# Editing a nanobody against a putative pterin-4-alpha-carbinolamine dehydratase

The target was a putative pterin-4-alpha-carbinolamine dehydratase from Pseudomonadota.

Target sequence: MSTALSEKTCSACRGGVPSLDTDEAGKLLAEVPEWQLNDDATLLSREFRFDNFRQAMTFAGQVGELAEEQGHHPVITFGWGFCRIETQTRKIHGLHENDFILAAKIDELLN

Starting nanobody, numbered sequentially along the chain: EVQLVESGGGVVQPGGSLRLSCAASGFTFSLAIMSWVRQAPGKGPEWVSSIFDVFNLILYADSVKGRFTISRDNSKNTLYLQMNSLRPEDTALYYCAKENLGKKEPFDYSSQGTLVTVSS

Predicted structure:
């Protein structure tokens, strides 16, 4: 029985750890299927749609506080009716399990 | 699943006080916008108060300002409503609610409500 990504906690990324390769990232992406990888699998992103600016700003704030709790921080862009989240692990110039853990927790904010 | 269970209602005289509690599970409580909503006999639902820790936002309906205090304890996943200087018009079934974003249903409500009766 495997632990769902959303039930895990982001951990400090150890120096010298290689980023996830395409196969590893693909397996984790299957657990967050509404998210997208960029062409070289170094960035994980999703755009959320809302009815207005207030909803988008509220969501951005929730994501921001979640990121503080997890110690793993995305780029958050929001405007009228949308909020886009982009996550990567800059220390390793690519993706880490933490990026997918954060993505799964972000998805659960809307449950 | 989202579960909200409220308690603390009862019968009090005008001018009395009550403290309502709402135990929450099935979602990230600390990040949620939480509200109290009441429904008096024969009336539609009325928003009472909301709390959202992320922006340190606390709001009250004009009818309860200065008398009611919303609070939360994130370590216990519990929402509170302290009701002071109660009036007969505060008589209602009180529900706690979790605000949803991007869903068809804008709120998840507690299923039962807790009855507050203010009468002499």
């Amino acid at each position: 029985m495997s632990t769902a990504l959303s039930e895990k906690t982001c951990s400090a990324c150890r120096g010298g750890v290689p980023s996830l390769d395409t196969d590893e990232a693909g397996k984790l992406l299957a657990e967050v299927p509404e998210w997208q990888l960029n062409d070289d699998a170094t960035l994980l992103s999703r755009e959320f749609r809302f009815d207005n600016f207030r909803q988008a700003m509220t969501f951005a704030g929730q994501v921001g506080e979640l990121a503080e709790e997890q110690g793993h921080h995305p780029v958050i862009t929001f405007g009228w009716g949308f909020c886009r989240i982009e996550t990567q692990t800059r220390k390793i110039h690519g993706l880490h399990e933490n990026d997918f853990i954060l993505a799964a927790k972000i998805d659960e904010l809307l449950n | 699943e989202v579960q909200l269970v409220e308690s603390g209602g009862g019968v009090v005289q005008p001018g009395g006080s009550l403290r309502l509690s709402c135990a929450a599970s099935g979602f990230t409580f600390s990040l949620a916008i939480m509200s109290w909503v009441r429904q008096a006999p024969g009336k539609g639902p009325e928003w009472v108060s909301s709390i959202f820790d992320v922006f340190n936002l606390i709001l009250y309906a004009d009818s309860v300002k200065g008398r009611f205090t919303i609070s939360r304890d994130n370590s216990k996943n519990t929402l509170y409503l302290q009701m002071n200087s109660l009036r007969p018009e505060d008589t209602a079934l009180y529900y706690c609610a979790k605000e949803n974003l991007g869903k068809k249903e804008p709120f998840d409500y507690s299923s039962q409500g807790t009855l507050v009766t203010v009468s002499s």

Every structure here was predicted, and every binding outcome was inferred from those models rather than measured.

## Leu31Gly

Leu31Gly removed a side chain from the nanobody's first binding loop, CDR1. The starting design, which served as the template, had no reliable placement on the target, so the leucine's contacts were unknown. What the edit did to predicted binding was weaken it. The variant could not be placed either, leaving no contacts to explain the result.

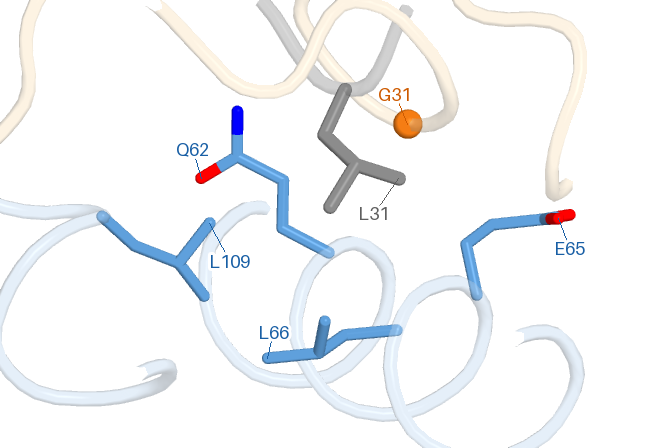
Leu31Gly with target Gln62, Glu65, Leu66 and Leu109, showing the old side chain in gray, the new one in orange and target residues in blue. Here and below, any dashes link polar atoms that lie close in one sampled model; the text counts only contacts that most of the models share.

## Phe52Val and Val54Ile

Phe52Val and Val54Ile changed two CDR2 residues, neither with assignable contacts. Upon these edits, the complex was predicted to form less readily. Its geometry remained uncertain, and the effects of the two edits could not be separated.

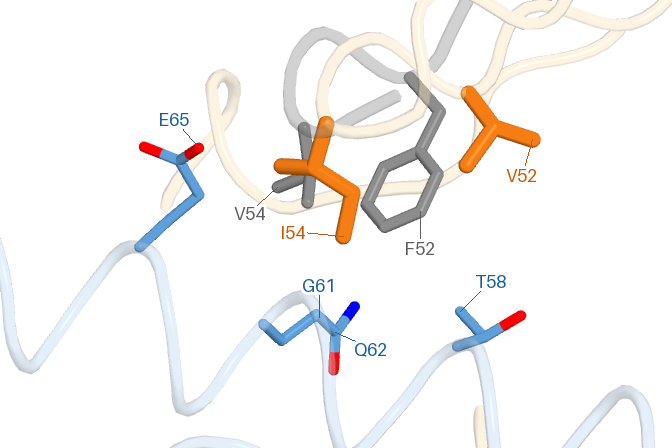
Phe52Val and Val54Ile with target Thr58, Gly61, Gln62 and Glu65.

## Ser30Leu

Ser30Leu replaced a small polar CDR1 residue, whose partners were also unknown, with a larger hydrophobic one. The computed consequence was weakened binding. Again, no dependable interface emerged to suggest why, and the starting design remained the template.

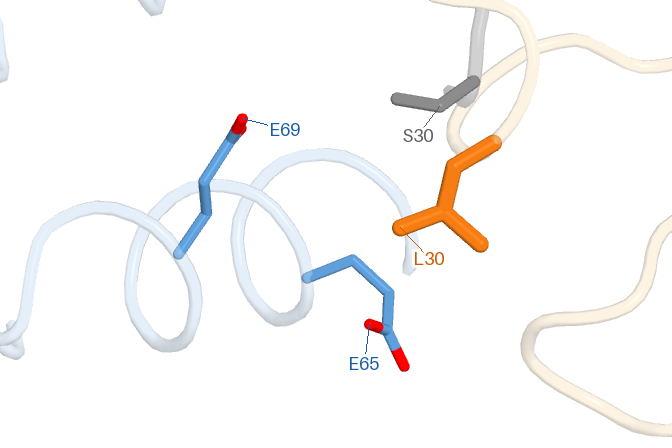
Ser30Leu with target Glu65 and Glu69.

## Ser30His

Ser30His gave the same position an imidazole ring. This variant's affinity was estimated to be far higher than the template's. The nanobody now had a well-defined placement, with His30 hydrogen bonding to target Glu69 and resting against it. Histidine reaches farther than serine and, unlike leucine, has a side chain that can donate a hydrogen bond, which probably suited the glutamate. This design became the template.

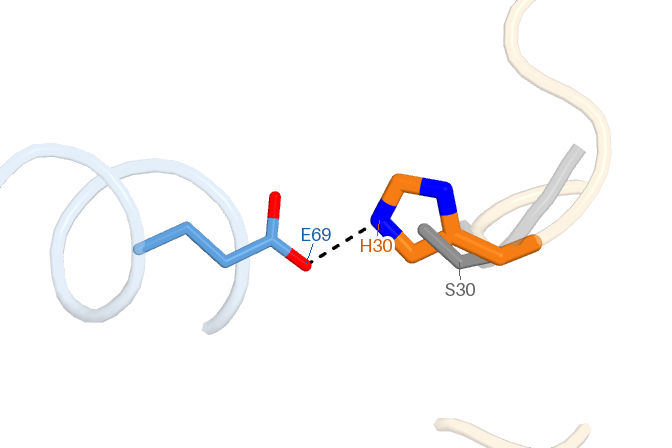
Ser30His with target Glu69.

## Leu101Phe

Leu101Phe enlarged a CDR3 residue that nestled against target Phe50, Gln55, Thr58 and Phe59. What this did to modelled binding was weaken it sharply. The nanobody no longer settled convincingly on the target, perhaps because a rigid aromatic ring did not fit the space that leucine filled.

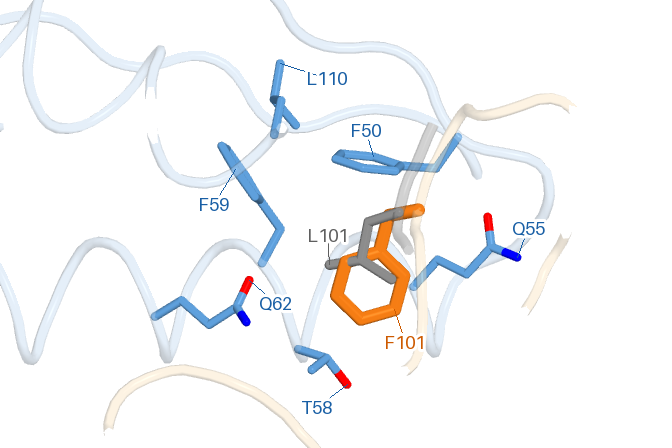
Leu101Phe with target Phe50, Gln55, Thr58 and Phe59.

## Leu31Val and Asn100Thr

This design combined Leu31Val with Asn100Thr. Leu31 lay against target Glu65, Leu66 and Leu109, and its backbone hydrogen bonded to Gln62, while Asn100 in CDR3 only grazed target Asn111. Upon the two edits, the complex was expected to form much less readily, and its arrangement became uncertain. Shortening the well-connected leucine seemed the likelier cause, although neither edit was tested alone.

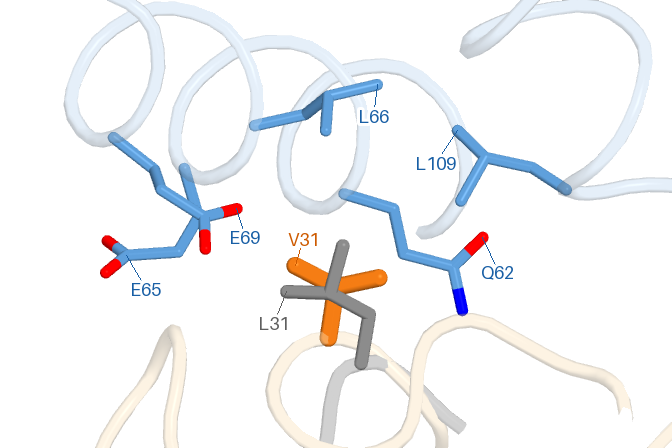
Leu31Val with target Gln62, Glu65, Leu66 and Leu109.

## His30Tyr

His30Tyr exchanged the ring that touched and hydrogen bonded to target Glu69 for a longer one. The predicted consequence was weakened binding. Tyrosine kept both interactions, but three contacts disappeared elsewhere: nanobody Phe55 with target Thr58, Lys98 with target Asn111, and Leu101 with target Phe50. Accommodating the extra length may have shifted the whole nanobody.

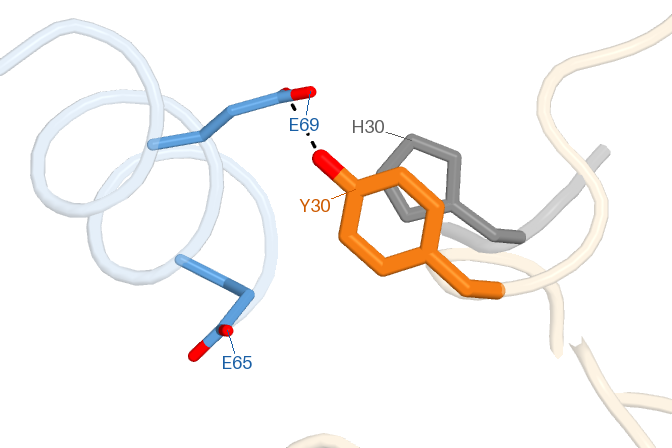
His30Tyr with target Glu65 and Glu69.

## Leu101Arg

Leu101Arg put a long, charged side chain where leucine met target Phe50, Gln55, Thr58 and Phe59. The variant's affinity was estimated to be lower than the template's.

Arginine hydrogen bonded to target Thr58, Gln62 and the Gln55 backbone, and lay against Phe59, Leu109 and Leu110. Nanobody Gly102 also gained a backbone hydrogen bond with target Leu110. However, position 101 no longer touched Phe50, and nanobody Phe55 and Lys103 lost their contacts with target Thr58 and Asn111, respectively. The extra hydrogen bonds apparently did not repay the altered packing and the cost of a charge in hydrophobic surroundings.

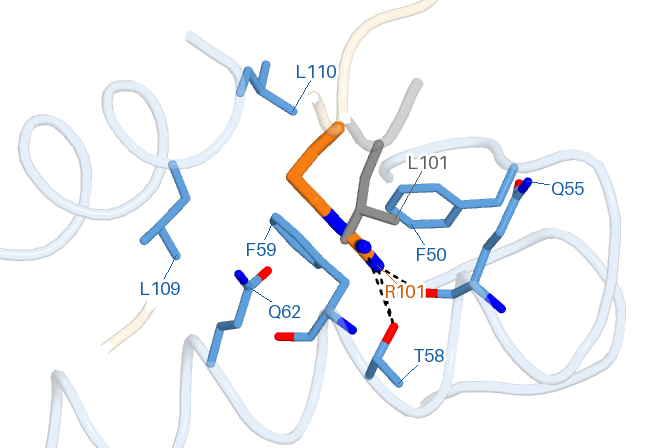
Leu101Arg with target Phe50, Gln55, Thr58, Phe59, Gln62, Leu109 and Leu110.

## Phe55His

Phe55His altered a CDR2 ring that lay across Met57, Thr58 and Gly61 on a target helix. Its effect on predicted binding was to weaken it greatly, and no trustworthy placement remained. Glycine leaves an exposed stretch of helix that a broad hydrophobic ring can cover, and the smaller, more polar histidine was probably less suited to that job.

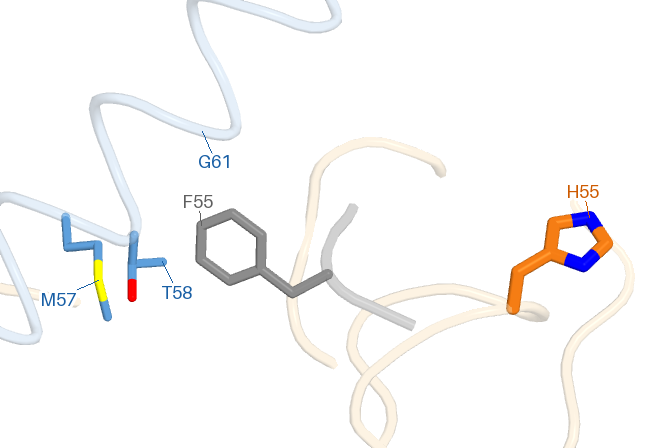
Phe55His laid onto the template's pose, with target Met57, Thr58 and Gly61.

## Leu101Val

Leu101Val shortened the side chain contacting target Phe50, Gln55, Thr58 and Phe59. Upon this edit, the complex was predicted to form less readily. Valine kept Phe50 and Gln55 but missed the other two, suggesting that it was too short to span the patch. Nanobody Phe55 also lost touch with target Thr58, as did Lys103 with target Asn111.

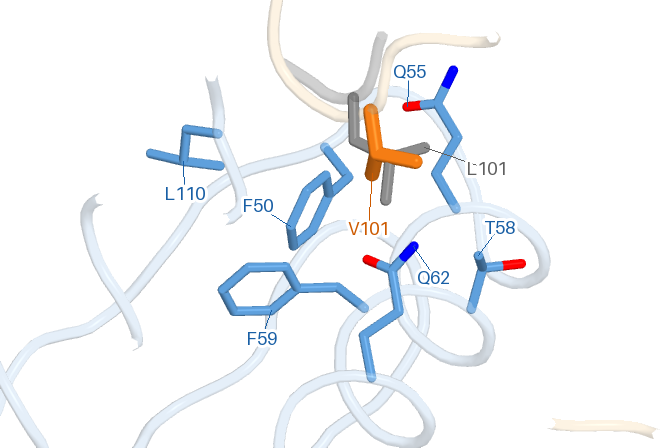
Leu101Val with target Phe50, Gln55, Thr58 and Phe59.

## Leu31Thr and Lys98Gln

Leu31Thr changed the leucine beside target Glu65, Leu66 and Leu109. Lys98Gln, at the base of CDR3, neutralized a residue that hydrogen bonded to the backbone of target Asn111. The modelled consequence was greatly weakened binding, with no clear interface left. The loss of hydrophobic bulk, of positive charge or of both could have been responsible.

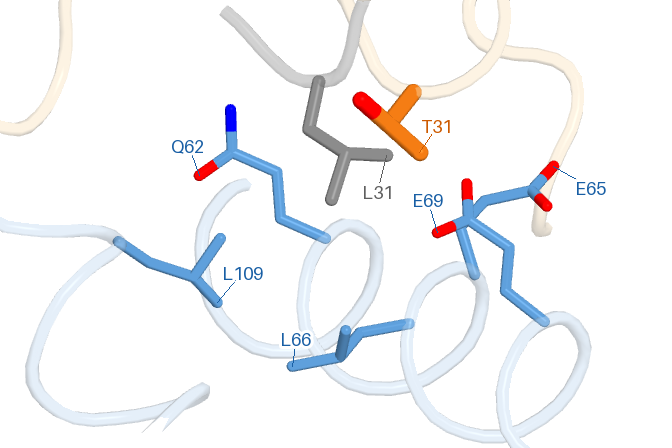
Leu31Thr with target Gln62, Glu65, Leu66 and Leu109.

## Leu101Ile and Lys103Asp

Leu101Ile moved the branch point of the side chain touching target Phe50, Gln55, Thr58 and Phe59, while Lys103Asp reversed a CDR3 charge next to target Asn111. The variant's estimated affinity was lower than the template's. Isoleucine contacted Phe50, Phe59 and Leu110 but gave up Gln55 and Thr58, and Asp103 found no lasting partner. Either the new shape or the new charge might have mattered.

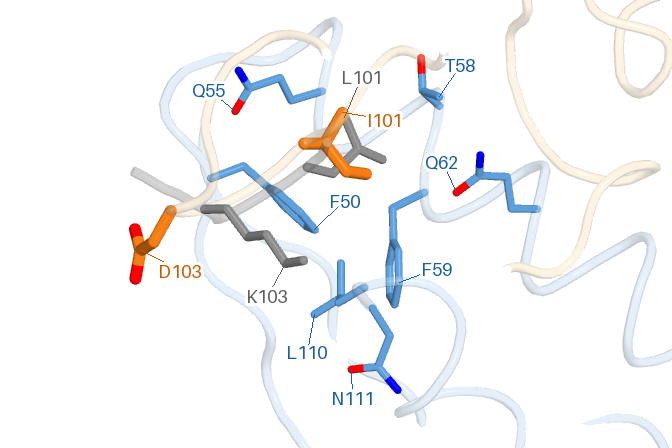
Leu101Ile and Lys103Asp with target Phe50, Gln55, Thr58, Phe59, Leu110 and Asn111.

## Lys98Tyr and Lys103Leu

Lys98Tyr and Lys103Leu replaced both lysines that met target Asn111, the first through a hydrogen bond and the second through packing. What they did to computed binding was weaken it severely.

Tyr98 preserved the bond to the Asn111 backbone, but Leu103 made no consistent contact, and nanobody Phe55 slipped off target Thr58. Nanobody Asn100 gained hydrogen bonds to the target's Leu110 and Asn111 backbones and also leaned on Leu110. These contacts alone did not explain so large a drop. One possibility was that the lysines had complemented the negative charge around the end of the target chain.

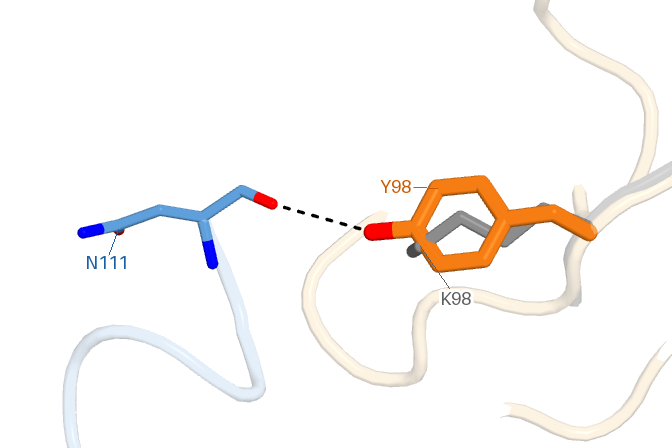
Lys98Tyr with target Asn111.

## Phe52Ile

Phe52Ile swapped a CDR2 ring resting on target Thr58 and Gln62 for a branched aliphatic side chain. Upon this edit, the complex was expected to form far less readily. The nanobody could not be positioned reliably, so the cause stayed unclear, but hydrophobicity alone was evidently not enough here.

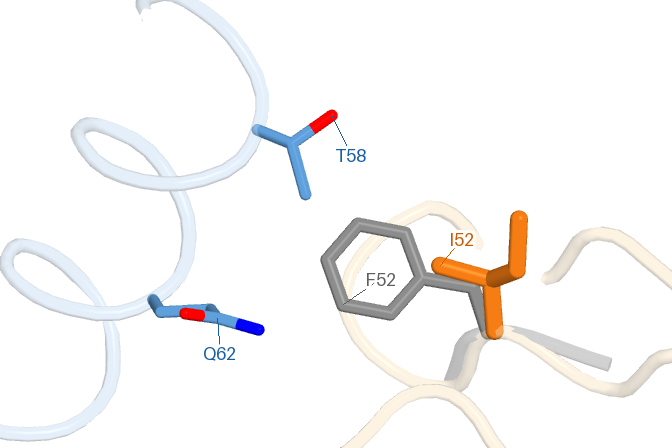
Phe52Ile with target Thr58 and Gln62.

## Leu31Ser and Lys98Leu

Leu31Ser shrank the residue lying against target Glu65, Leu66 and Leu109, and Lys98Leu replaced the lysine bonded to target Asn111. The predicted consequence was much weaker binding, without a well-defined complex. Serine offers little hydrophobic surface and leucine's side chain cannot hydrogen bond, so both edits were plausible contributors.

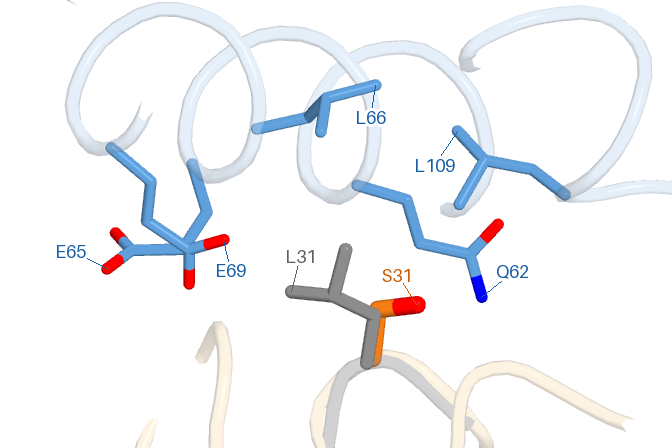
Leu31Ser laid onto the template's pose, with target Gln62, Glu65, Leu66 and Leu109.

## Phe52Asp

Phe52Asp put a small acidic residue in place of the ring touching target Thr58 and Gln62. This variant's affinity was estimated to be higher than the template's.

Asp52 made no persistent target contact, and nanobody Phe55 lost its contacts with target Met57 and Thr58, so the interface did not account for the gain. Aspartate may have favored a CDR2 shape that the beta-branched isoleucine and valine did not, though that was conjecture. The template now carried Ser30His and Phe52Asp.

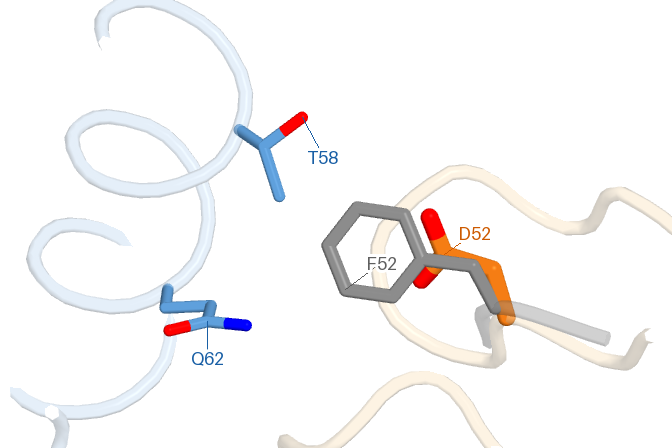
Phe52Asp with target Thr58 and Gln62.

## Leu57Thr and Pro106Lys

Leu57Thr in CDR2 and Pro106Lys in CDR3 changed two residues with no regular contact with the target. What they did to predicted binding was strengthen it. Neither new residue engaged the target consistently, but nanobody Phe55 regained its contact with target Met57. That suggested an indirect effect on loop shape, which could not be assigned to either edit alone. Both joined the template.

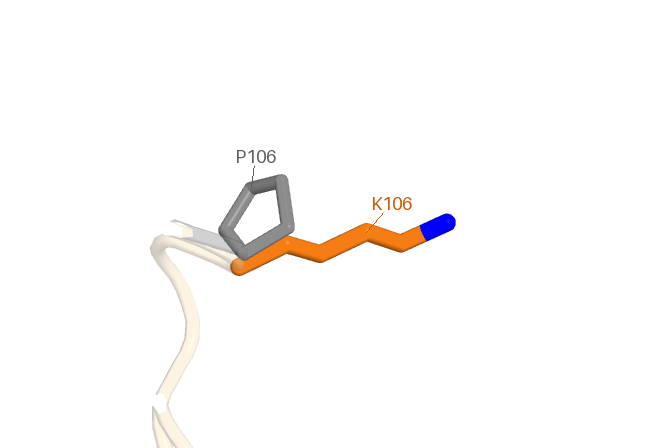
Pro106Lys, with no target residue near enough to be drawn.

## Phe55His and Leu101Asn

Phe55His changed the ring covering target Met57 and Gly61, and Leu101Asn changed the leucine against target Phe50, Gln55, Thr58 and Phe59. Upon these edits, the complex was predicted to form far less readily, and it had no dependable geometry. Making two hydrophobic contact residues polar probably undermined the packing. Phe55His alone had been very costly in an earlier template, so the asparagine's share was unknown.

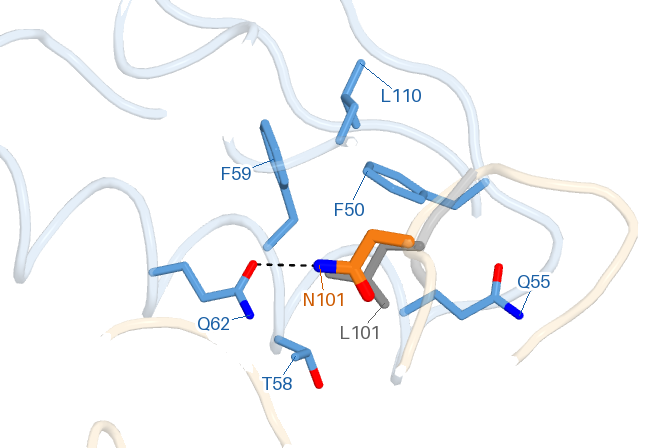
Leu101Asn with target Phe50, Gln55, Thr58 and Phe59.

## What this target wants from a binder

The best design carried Ser30His, Phe52Asp, Leu57Thr and Pro106Lys. Its predicted binding ranked far above the start's, and its interface was modelled with confidence.

Final sequence: EVQLVESGGGVVQPGGSLRLSCAASGFTFHLAIMSWVRQAPGKGPEWVSSIDDVFNTILYADSVKGRFTISRDNSKNTLYLQMNSLRPEDTALYYCAKENLGKKEKFDYSSQGTLVTVSS

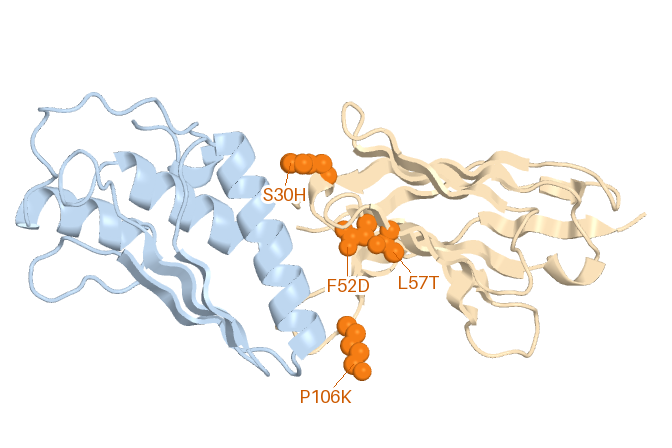
The whole final complex, with the target in pale blue, the nanobody in pale orange and side chains that differ from the start as orange spheres.

The predictions favored a binder covering the target's helical surface from Gln55 to Glu69, along with Phe50 and the end of the chain. In CDR1, they preferred histidine at position 30 as a hydrogen bond partner for target Glu69, over serine, leucine or tyrosine. Beside it, Leu31 supplied hydrophobic bulk against target Glu65, Leu66 and Leu109 and a backbone bond to Gln62. Nanobody Thr28 also touched Leu109 but was never varied.

Elsewhere, the models favored a hydrophobic ring at nanobody position 55, over target Met57 and Gly61, and leucine at 101, spanning target Phe50, Gln55, Thr58 and Phe59. Lys98 bonded to the target's Asn111 backbone, and designs keeping both it and Lys103 fared better, though those lysines were only changed in paired edits. Aspartate at 52 and the combination of Thr57 and Lys106 were favored without any lasting target contact.

The predictions argued against shrinking Leu31, putting a beta-branched residue at 52, replacing Phe55 with histidine, or making Leu101 shorter, aromatic or positively charged. Extra hydrogen bonds did not improve predicted binding when they came at the expense of existing packing.